Target, a DUF1902 domain-containing protein from Candidatus Competibacteraceae: MTTLEIRAIWDDEAQVWYSVSDEVPGLCVEARTLDELIDIATALTPELLEANRMTPVDPVQLHITAERTTLAKAA

Starting binder, an antibody Fv: VH: QVQLQESGPGLVKPSQTLSLTCSFSGFTDTSYGQSLGWIRQPSGKGLEWLAHILVLRKKFYNPSLKSRLTISKDTSKNQVSLKITSVTAADTAVYFCARIGGVFGKIDDWGQGTLVTVSS VL: DIQMTQSTSSLSASVGDRVTITCRASQDIKNFLSWYQQKPGKAVKLLIYYADSLESGVPSRFSGSGSGTDYTLTISSLQQEDFATYFCLQFLNQPATFGQGTKLEIK

Here is the predicted structure of the unmutated complex.
């Protein structure tokens, strides 16, 4: 099983999640929710690997970490 | 049958803001992994990537020019736009609109370009 | 930023010649390199992607090679229509960066 790392980052200006990955070159996706980002990344990664001649021998697993900073209001 | 058509002012005076528009057709701006961008070429020189914008408007800018660039998109008009503030003679170039399809490692489609001259 | 260098700005050749154009990256770009053809008054055309993959519809006389930091575009038998400027592009990392171009002039 080949595992590829993807970071999901919240862009507060655009109000979207977007992806950063050194291990899936060309993967630059965005979504309104984290679940949508995961779905899009899962659908596109095999196509991008194939187009970039990085086809793995085994099925590919995506490990997705997410980061978002938010303010907790003091009452 | 992807088409990209740039429109620009032709002549801009120094210190003004340069505004460019690209009209696009032949693809749907809802495909994930796709982006639209701007590239320029000064006369007799190489190409320079300026900015690109994703379907939901996540934006990326060339760091050397970031403080002067604004990219935006109007989905209802199928248009992507670029503004460059405080222009100088160094901004004289042919400006191209570009489409990066689902494969981020290459540029699938280019407009024919529009010349912008910065001159007093 | 990754710098791309095309050391030759202009190159003259005759129809039928084999022509090579080189491009060097400031760091390993892992074959995420593409080649483009630019002619006056026409849209820029993708020729080669991922270092050596020929784009659909591009004549087979065009080929790409190289790895790491050094890449080459080859035209095996130059035709009259190949008079153009040729650019390489890396898009491993943002921002995408181009070589300065090589103008191919036919004698």
């Amino acid at each position: 099983m080949t595992t590829l790392e993807i970071r999901a980052i919240w862009d507060d200006e655009a109000q979207v999640w977007y992806s950063v990955s050194d291990e899936v070159p060309g993967l630059c996706v965005e979504a309104r929710t984290l679940d949508e980002l995961i779905d899009i990344a899962t659908a596109l990664t095999p196509e991008l690997l194939e187009a970039n001649r990085m086809t793995p021998v085994d099925p590919v697993q995506l490990h997705i970490t997410a980061e978002r900073t938010t303010l907790a209001k003091a009452a | 049958q992807v088409q990209l058509q740039e429109s620009g002012p032709g002549l801009v005076k120094p210190s003004q803001t340069l505004s460019l528009t690209c009209s696009f057709s032949g693809f749907t701006d809802t495909s994930y992994g796709q982006s639209l961008g701007w590239i320029r070429q000064p006369s007799g020189k190489g190409l320079e990537w300026l900015a690109h914008i994703l379907v939901l408007r996540k934006k990326f800018y060339n760091p050397s020019l970031k403080s002067r660039l604004t990219i935006s998109k109007d989905t209802s008009k199928n248009q992507v736009s670029l503004k460059i503030t405080s222009v100088t003679a160094a901004d004289t170039a042919v400006y191209f609109c570009a489409r990066i399809g689902g494969v981020f490692g290459k540029i699938d489609d280019w407009g024919q370009g529009t010349l912008v001259t910065v001159s007093s | 930023d990754i710098q791309m260098t095309q050391s030759t700005s202009s190159l003259s050749a005759s129809v039928g010649d084999r022509v090579t154009i080189t491009c060097r990256a400031s760091q390993d770009i892992k074959n995420f390199l593409s080649w483009y053809q630019q002619k006056p008054g026409k849209a820029v055309k993708l020729l080669i992607y991922y270092a050596d993959s020929l784009e659909s519809g591009v004549p087979s006389r065009f080929s790409g090679s190289g790895s790491g930091t050094d890449y080459t575009l080859t035209i095996s038998s130059l035709q009259q229509e190949d008079f153009a400027t040729y650019f390489c592009l890396q898009f491993l990392n943002q921002p995408a960066t181009f070589g300065q171009g090589t103008k191919l002039e036919i004698k």

Every structure and every binding outcome below is computed by a model, and none of it has been measured.

## Trial 1: heavy-chain L54I

Does the heavy-chain L54I variant weaken or strengthen the association of the binder with the target?

It weakens it, by a large predicted margin, so the starting design remains the current lead. Residues are numbered sequentially along each chain, which puts L54 in the second heavy-chain loop (CDR-H2), where it rests against the target's loop residue E30. With I54 the model settles on no trustworthy arrangement, so there are no new contacts to read. Leucine and isoleucine are equally greasy and equal in size, so the difference probably lies in the shape of the side chain.

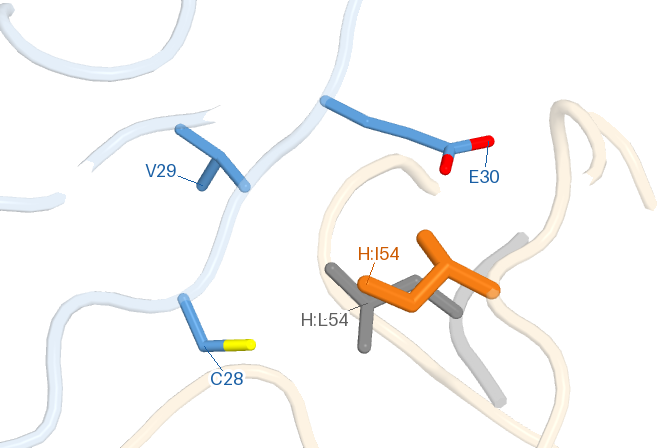
Heavy-chain L54I, with the old side chain in gray, the new one in orange, and the target's C28, V29 and E30 in blue. Only one of the repeated predictions is pictured each time, with dashes for its possible hydrogen bonds; the text goes by what most predictions agree on, which may be fewer bonds.

## Trial 2: heavy-chain G33L and G102H

Answer with up, down, or flat: how does the variant carrying heavy-chain G33L and G102H affect binding?

Up, the model predicts, and both changes join the current lead. G33, in CDR-H1, only grazes the target's C28 and V29; L33 instead grazes L48, on a helix. G102, in CDR-H3, has no lasting contact, while H102 lies against G26 and C28. F60 also reaches the target's Y18, though heavy-chain Y32 and L56 and light-chain Y50 each give up a contact. A likely reason for the gain is that two glycines, which have no side chain to offer, now have one. The trial cannot say which change matters more.

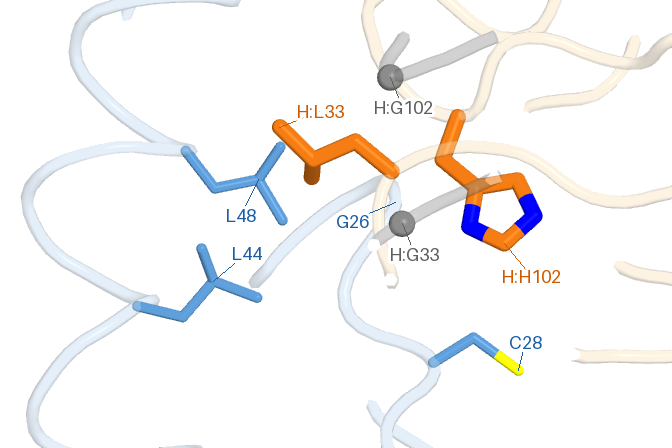
Heavy-chain G33L and G102H, with the target's G26, C28, L44 and L48.

## Trial 3: heavy-chain L33Y and light-chain Y49R

Classify the variant with heavy-chain L33Y and light-chain Y49R as affinity-enhancing, affinity-reducing, or neutral toward the target.

Affinity-reducing, and strongly so by prediction; the current lead keeps L33 and Y49. Before the change, L33 has only a light touch on the target's L48, and Y49, a framework residue, has no steady contact at all. The variant yields no pose the model trusts, so what Y33 and R49 would do is unknown. The old contacts are too slight to explain so large a drop, and the two changes cannot be separated.

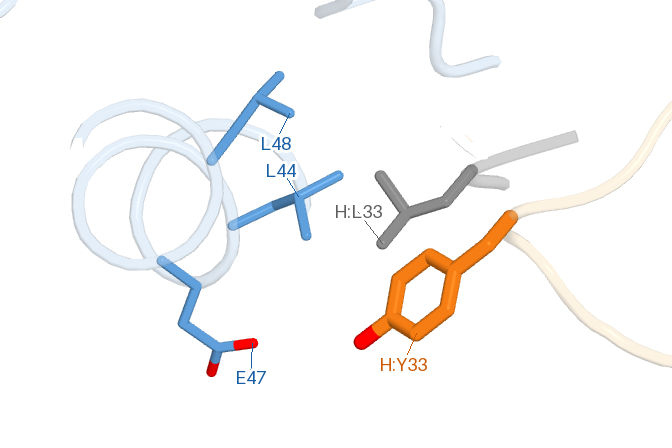
Heavy-chain L33Y, with the target's L44, E47 and L48.

## Trial 4: light-chain F32Y

What does light-chain F32Y do to binding?

It weakens binding, and the predicted loss is large; F32 stays in the current lead. F32 sits in CDR-L1 against the target's P25 and N52. Y32 still lies on P25 and gains a hydrogen bond to N52, while heavy-chain L33 settles more firmly on L48. Against that, light-chain L92 comes away from P25. The added hydroxyl is polar, and it may sit poorly beside the proline, but the contacts alone do not account for a loss of this size.

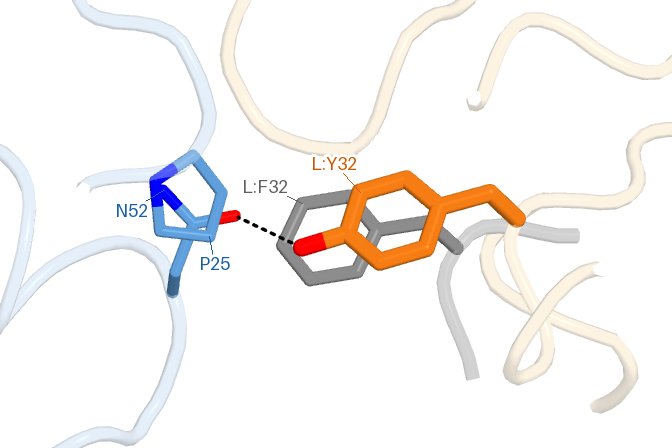
Light-chain F32Y, with the target's P25 and N52.

## Trial 5: heavy-chain L54I, K58R and F60V, with light-chain L92G

Verdict on heavy-chain L54I, K58R and F60V combined with light-chain L92G?

Detrimental, with a large predicted loss, and none of the four is kept. In the current lead, L54 lies on the target's C28 and E30, F60 on Y18 and C28, and light-chain L92 on P25. K58 forms a salt bridge with D11, rests on Y18, and bonds to E30 through its own backbone. No reliable pose emerges for the variant. Arginine keeps lysine's positive charge, so lost charge is not the explanation; F60V and L92G do strip away greasy bulk, which may contribute. L54I already fails alone, but the other three cannot be judged singly here.

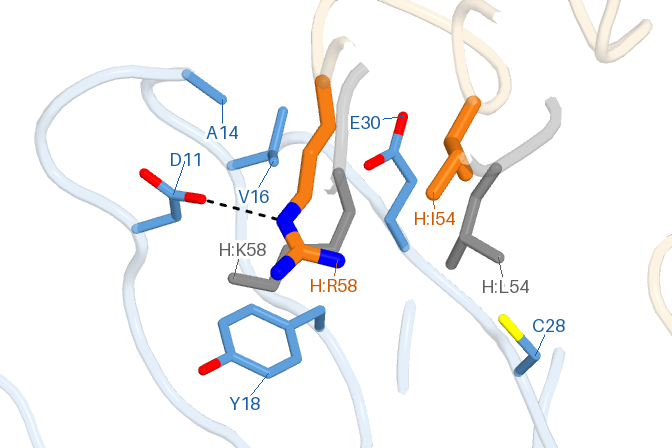
Heavy-chain K58R and L54I, with the target's D11, A14, V16, Y18, C28 and E30.

## Trial 6: heavy-chain Y32L, L56F and F104I, with light-chain Y49S

I was wondering whether you might tell me if heavy-chain Y32L, L56F and F104I, together with light-chain Y49S, make this binder a weaker binder of the target.

Yes, a much weaker binder, as predicted, and the current lead is unchanged. Y32 spans the target's V29 and I40. L56 covers E30 and bonds to it through its backbone. F104, in CDR-H3, lies on A51 and N52, with a backbone hydrogen bond to N52. Y49 touches nothing steadily. The model cannot place the variant with confidence. Two aromatic rings that meet the target are replaced by smaller side chains, a plausible source of loss, though four simultaneous changes leave the blame shared.

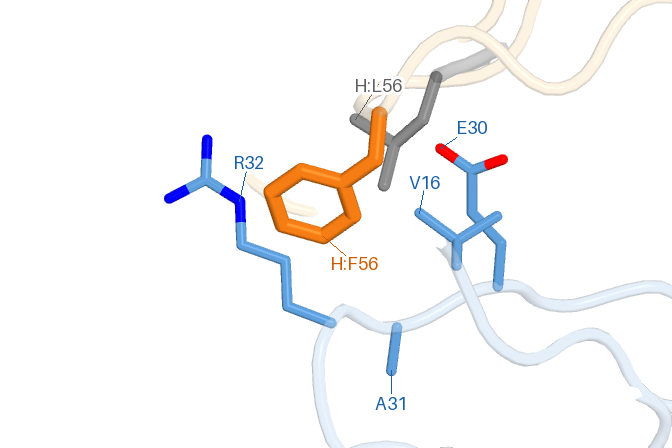
Heavy-chain L56F, with the target's V16, E30, A31 and R32.

## Trial 7: heavy-chain L56K

Does the heavy-chain L56K variant weaken or strengthen the association of the binder with the target?

It is predicted to weaken it greatly, so L56 stays. This change comes alone, which makes it informative. L56 contacts the target's E30 with both side chain and backbone. A lysine might be expected to welcome that glutamate's negative charge, yet the model finds no dependable pose. The spot seems to prefer a greasy side chain to a charged one, though without a pose this remains an inference.

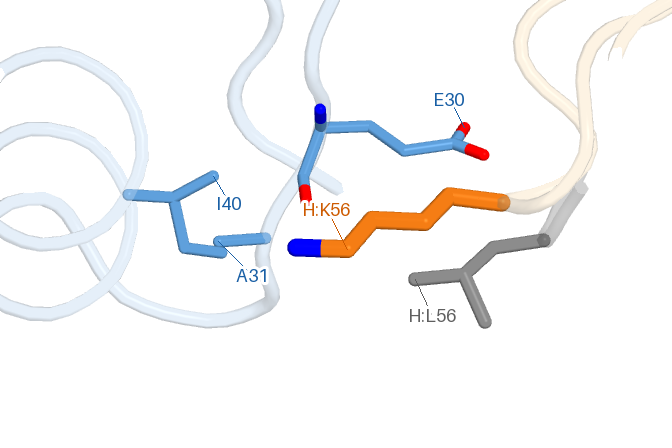
Heavy-chain L56K, with the target's E30, A31 and I40.

## Trial 8: heavy-chain Y32M and L54G

Answer with up, down, or flat: how does the variant with heavy-chain Y32M and L54G affect binding?

Down, and far down in the model's ranking; the current lead holds. Y32 rests on the target's V29 and I40, and L54 on C28 and E30. The variant has no pose worth reading. Glycine removes the whole side chain of L54, so that contact surface must go, while methionine keeps some greasy bulk but loses the aromatic ring. The pair was tried together, so neither change can be held solely responsible.

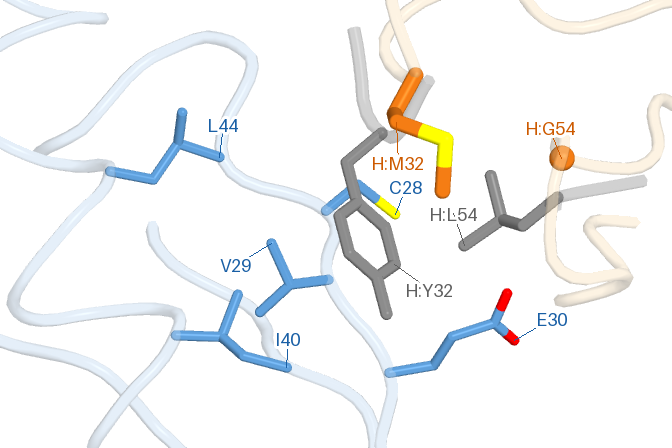
Heavy-chain Y32M and L54G, with the target's C28, V29, E30, I40 and L44.

## Trial 9: heavy-chain Y32N and F104L

Classify the variant with heavy-chain Y32N and F104L as affinity-enhancing, affinity-reducing, or neutral toward the target.

Affinity-reducing, by prediction, though the drop is plain rather than large. Y32 and F104 remain in the current lead. Here the model does give a pose, and the binder has shifted. N32 leaves the target's V29 and I40 and hydrogen-bonds to the backbone of E30. L104 leaves A51 and N52 for C28. Elsewhere, L54, F60 and H102 each lose a contact, while L56, V103 and light-chain K30 each gain one. The likely cost is the loss of two aromatic side chains from their places, which one new hydrogen bond does not repay.

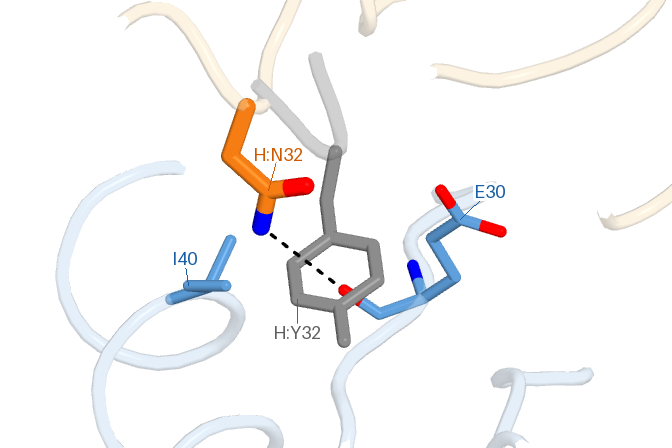
Heavy-chain Y32N, with the target's E30 and I40.

## Trial 10: heavy-chain Y32F and L33I, with light-chain K30R and F32L

What do heavy-chain Y32F and L33I, with light-chain K30R and F32L, do to binding?

They weaken it, and the predicted loss is large, so all four are dropped. The pose moves again. Heavy-chain F32 and I33 have no steady contact with the target, where Y32 had held V29 and I40. Light-chain L32 keeps P25 but loses N52. One part looks favorable: R30 hydrogen-bonds to the backbone of D22 and lies on P25, where K30 merely brushes D22. The smaller L32 offers less surface than phenylalanine, which may hurt, but the four effects are entangled.

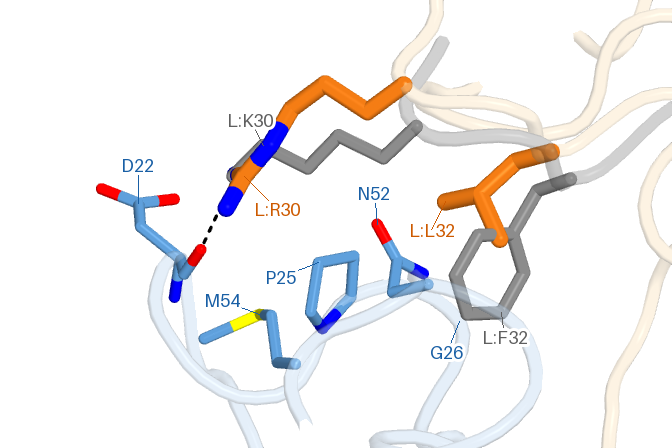
Light-chain F32L and K30R, with the target's D22, P25, G26, N52 and M54.

## Trial 11: heavy-chain F60N

Verdict on heavy-chain F60N?

Detrimental, with a large predicted loss; F60 stays in the current lead. F60 lies at the end of the CDR-H2 contact surface, against the target's Y18 on a strand and C28 in a loop. Asparagine is smaller, polar and not aromatic, and the model reaches no confident placement with it. Since this is the only change, the loss belongs to it, probably because the greasy ring is gone.

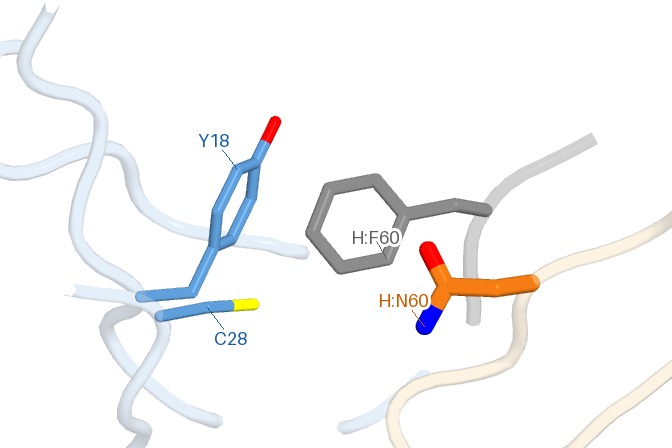
Heavy-chain F60N, with the target's Y18 and C28.

## Trial 12: heavy-chain L33D and L56Y

I was wondering whether you might tell me if heavy-chain L33D and L56Y make this binder a weaker binder of the target.

Yes, and much weaker, according to the prediction; both leucines remain. L33 has a slight contact with the target's L48, and L56 lies on E30 while bonding to it through its backbone. The variant gives no pose to inspect. Aspartate would put a negative charge where a greasy side chain faces a leucine, a probable mismatch. Tyrosine at 56 is bulkier and more polar than leucine, but its share of the loss is not isolated.

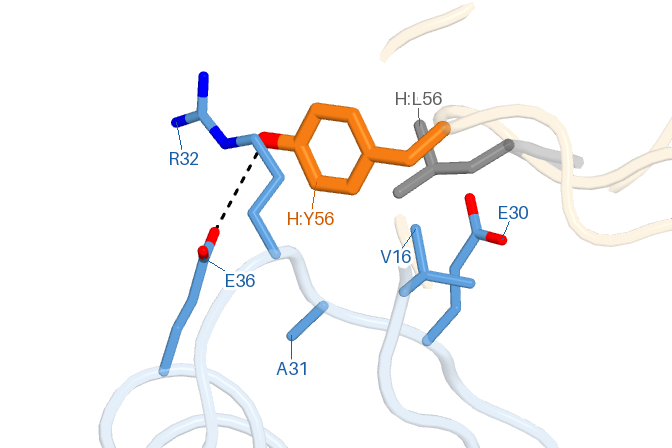
Heavy-chain L56Y, with the target's V16, E30, A31, R32 and E36.

## Trial 13: light-chain K30R

Does the light-chain K30R variant weaken or strengthen the association of the binder with the target?

It strengthens it, the model predicts, and R30 enters the current lead. K30, in CDR-L1, only skims the target's D22, whereas R30 hydrogen-bonds to that residue's backbone. Heavy-chain R57 also gains hydrogen bonds to the backbones of A14 and Q15. In exchange, heavy-chain F60 leaves C28 and light-chain Y50 loses its bond to N52. Both side chains are positive, so charge alone is not the difference; arginine's greater capacity for hydrogen bonding may be.

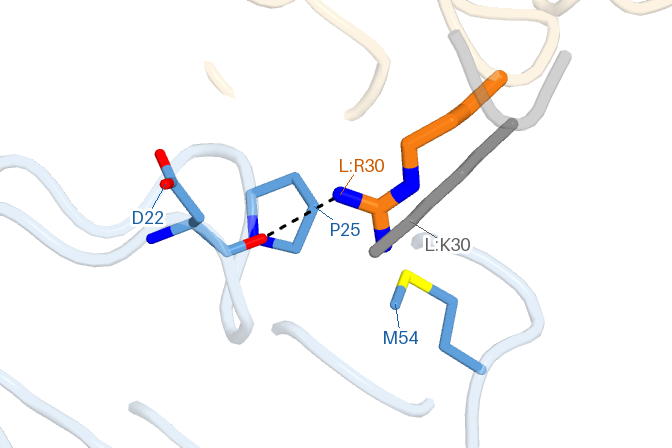
Light-chain K30R, with the target's D22, P25 and M54.

## Trial 14: heavy-chain V103L

Answer with up, down, or flat: how does the heavy-chain V103L variant affect binding?

Down, by a wide predicted margin, and V103 is retained. V103 sits in CDR-H3 against the target's A51; L103 moves to L48. Around it, Y32 loses V29, L54 loses C28 and R57 loses its bond to A14. There are gains too: L56 reaches A31, F60 returns to C28, and K59 forms a salt bridge with E13. The larger leucine may disturb its neighbors, but this mixed balance does not fully explain the drop.

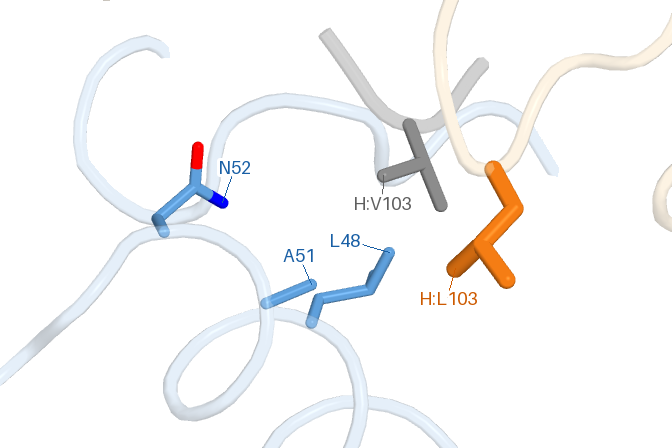
Heavy-chain V103L, with the target's L48, A51 and N52.

## Trial 15: light-chain L92K

Classify the light-chain L92K variant as affinity-enhancing, affinity-reducing, or neutral toward the target.

Affinity-reducing, and heavily so in the prediction; L92 stays. L92, in CDR-L3, lies on the target's P25. K92 leaves the proline and makes only fleeting contact with D22, despite the opposite charges. Across the interface, heavy-chain R57 loses its bonds to A14 and Q15 and L56 loses V16, while L33 gains a firmer hold on L48. A charged side chain is probably a poor partner for proline, and D22 does not make up for it.

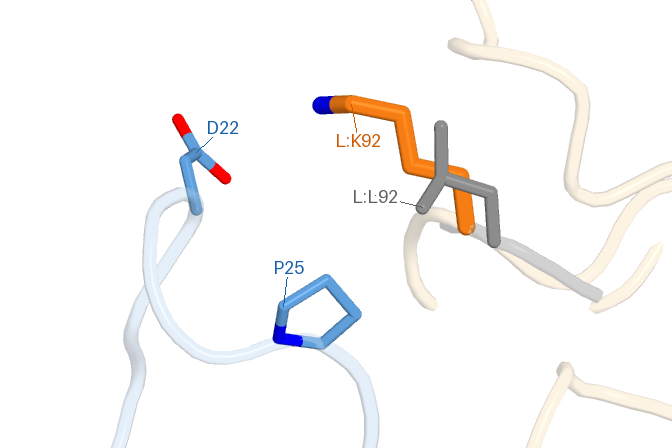
Light-chain L92K, with the target's D22 and P25.

## Trial 16: heavy-chain Y32H, L56R, R57G and F104H

What do heavy-chain Y32H, L56R, R57G and F104H do together to binding?

They weaken it, in a plain predicted loss, and the current lead stands. H32 keeps the target's I40 but loses V29. R56 gains a salt bridge with E36 and touches A31, yet its charge sits near the like-charged R32. G57 gives up R57's hydrogen bonds to the backbones of A14 and Q15, and H104 loses F104's backbone bond to N52. Glycine has no side chain with which to replace R57's bonds, a likely part of the cost, but the shares cannot be divided.

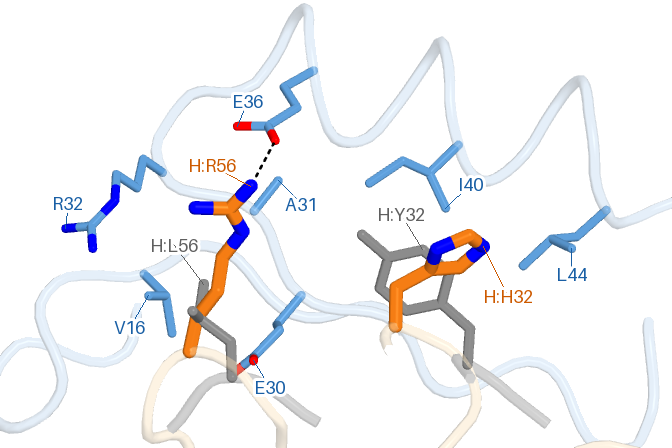
Heavy-chain L56R and Y32H, with the target's V16, E30, A31, R32, E36, I40 and L44.

## Trial 17: heavy-chain F60W, H102F, F104H and G105L

Verdict on heavy-chain F60W, H102F, F104H and G105L?

Beneficial, the model predicts, and all four join the current lead. W60 stays on the target's Y18, and F102 stays on G26 and C28. H104 exchanges F104's contacts with N52 and R53 for a hydrogen bond to the backbone of A51. L105 lies on P25 and G26, where G105 had no steady contact. L33, V55 and L56 also gain contacts, while L54 loses C28 and V103 loses A51. Added greasy surface is a reasonable explanation for the gain, but no single change can claim it.

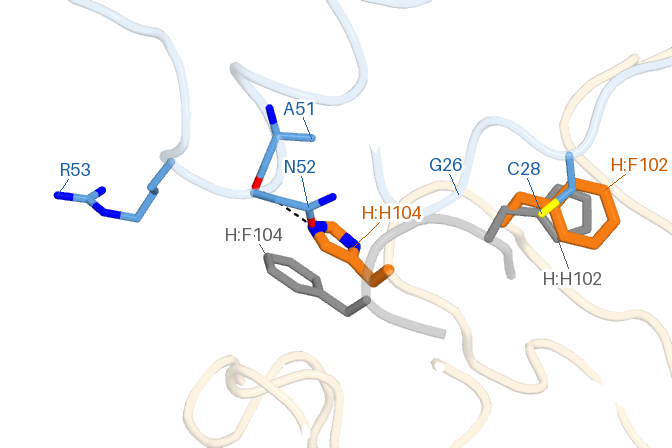
Heavy-chain H102F and F104H, with the target's G26, C28, A51, N52 and R53.

## Trial 18: heavy-chain V103L and light-chain F32Y

I was wondering whether you might tell me if heavy-chain V103L and light-chain F32Y make this binder a weaker binder of the target.

Yes, much weaker by prediction, so neither is adopted. V103 now lies on the target's L48, with a backbone bond to N52; L103 covers both E47 and L48. Y32 keeps P25 and N52 and adds a hydrogen bond to N52, and H104 also touches A51. The listed contacts look richer, not poorer, so they do not explain the result. Each change also fails alone in an earlier lead, which makes this outcome consistent.

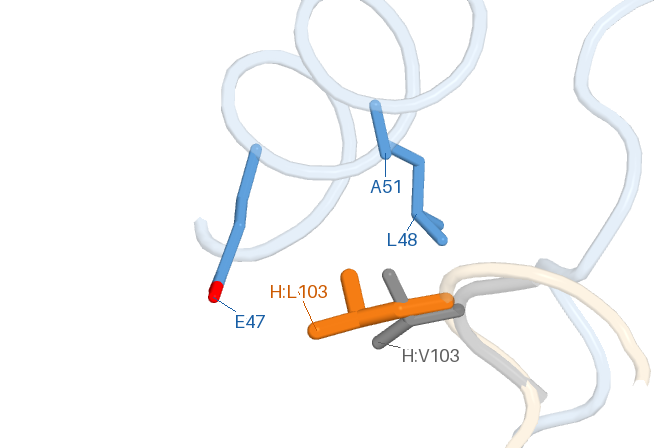
Heavy-chain V103L, with the target's E47, L48 and A51.

## What this target wants from a binder

The best design overall is the lead that emerges from trial 17, predicted to bind far better than the start: VH: QVQLQESGPGLVKPSQTLSLTCSFSGFTDTSYLQSLGWIRQPSGKGLEWLAHILVLRKKWYNPSLKSRLTISKDTSKNQVSLKITSVTAADTAVYFCARIGFVHLKIDDWGQGTLVTVSS VL: DIQMTQSTSSLSASVGDRVTITCRASQDIRNFLSWYQQKPGKAVKLLIYYADSLESGVPSRFSGSGSGTDYTLTISSLQQEDFATYFCLQFLNQPATFGQGTKLEIK

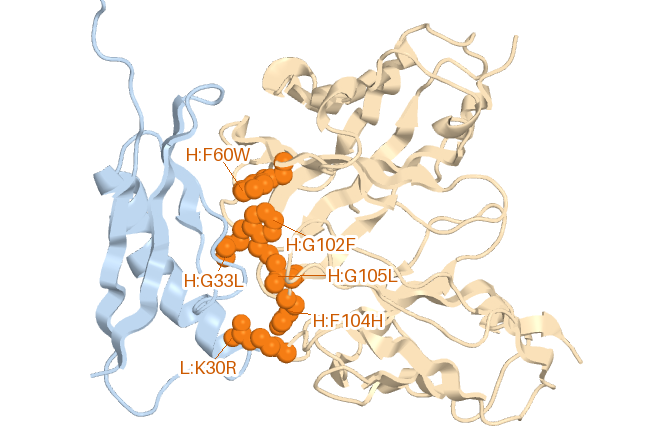
The whole final complex, with the target in pale blue, the binder in pale orange, and side chains that differ from the start as orange spheres.

The predictions favor a heavy-chain CDR-H2 that grips the target's E30 region with greasy side chains. Leucine is preferred at 54 and 56: isoleucine at 54 and lysine at 56 each fail alone. K58 pairs with D11 and is best left as it is, though arginine there was tried only in a group. Position 60 wants a large aromatic to meet Y18; asparagine fails alone, and tryptophan belongs to an improved set.

In CDR-H1, Y32 rests on V29 and I40, and every replacement tried, always in company, accompanies a loss. L33 faces the helix at L44 and L48. In CDR-H3, valine suits 103 better than leucine, while F102, H104 and L105 are favored only as a group.

On the light chain, F32 and L92 should stay greasy near P25, without tyrosine's hydroxyl at 32 or lysine's charge at 92. Arginine at 30 is the clearest single gain, reaching D22's backbone. The broad caution is that an extra hydrogen bond or salt bridge does not ensure a better prediction when it disturbs a greasy contact.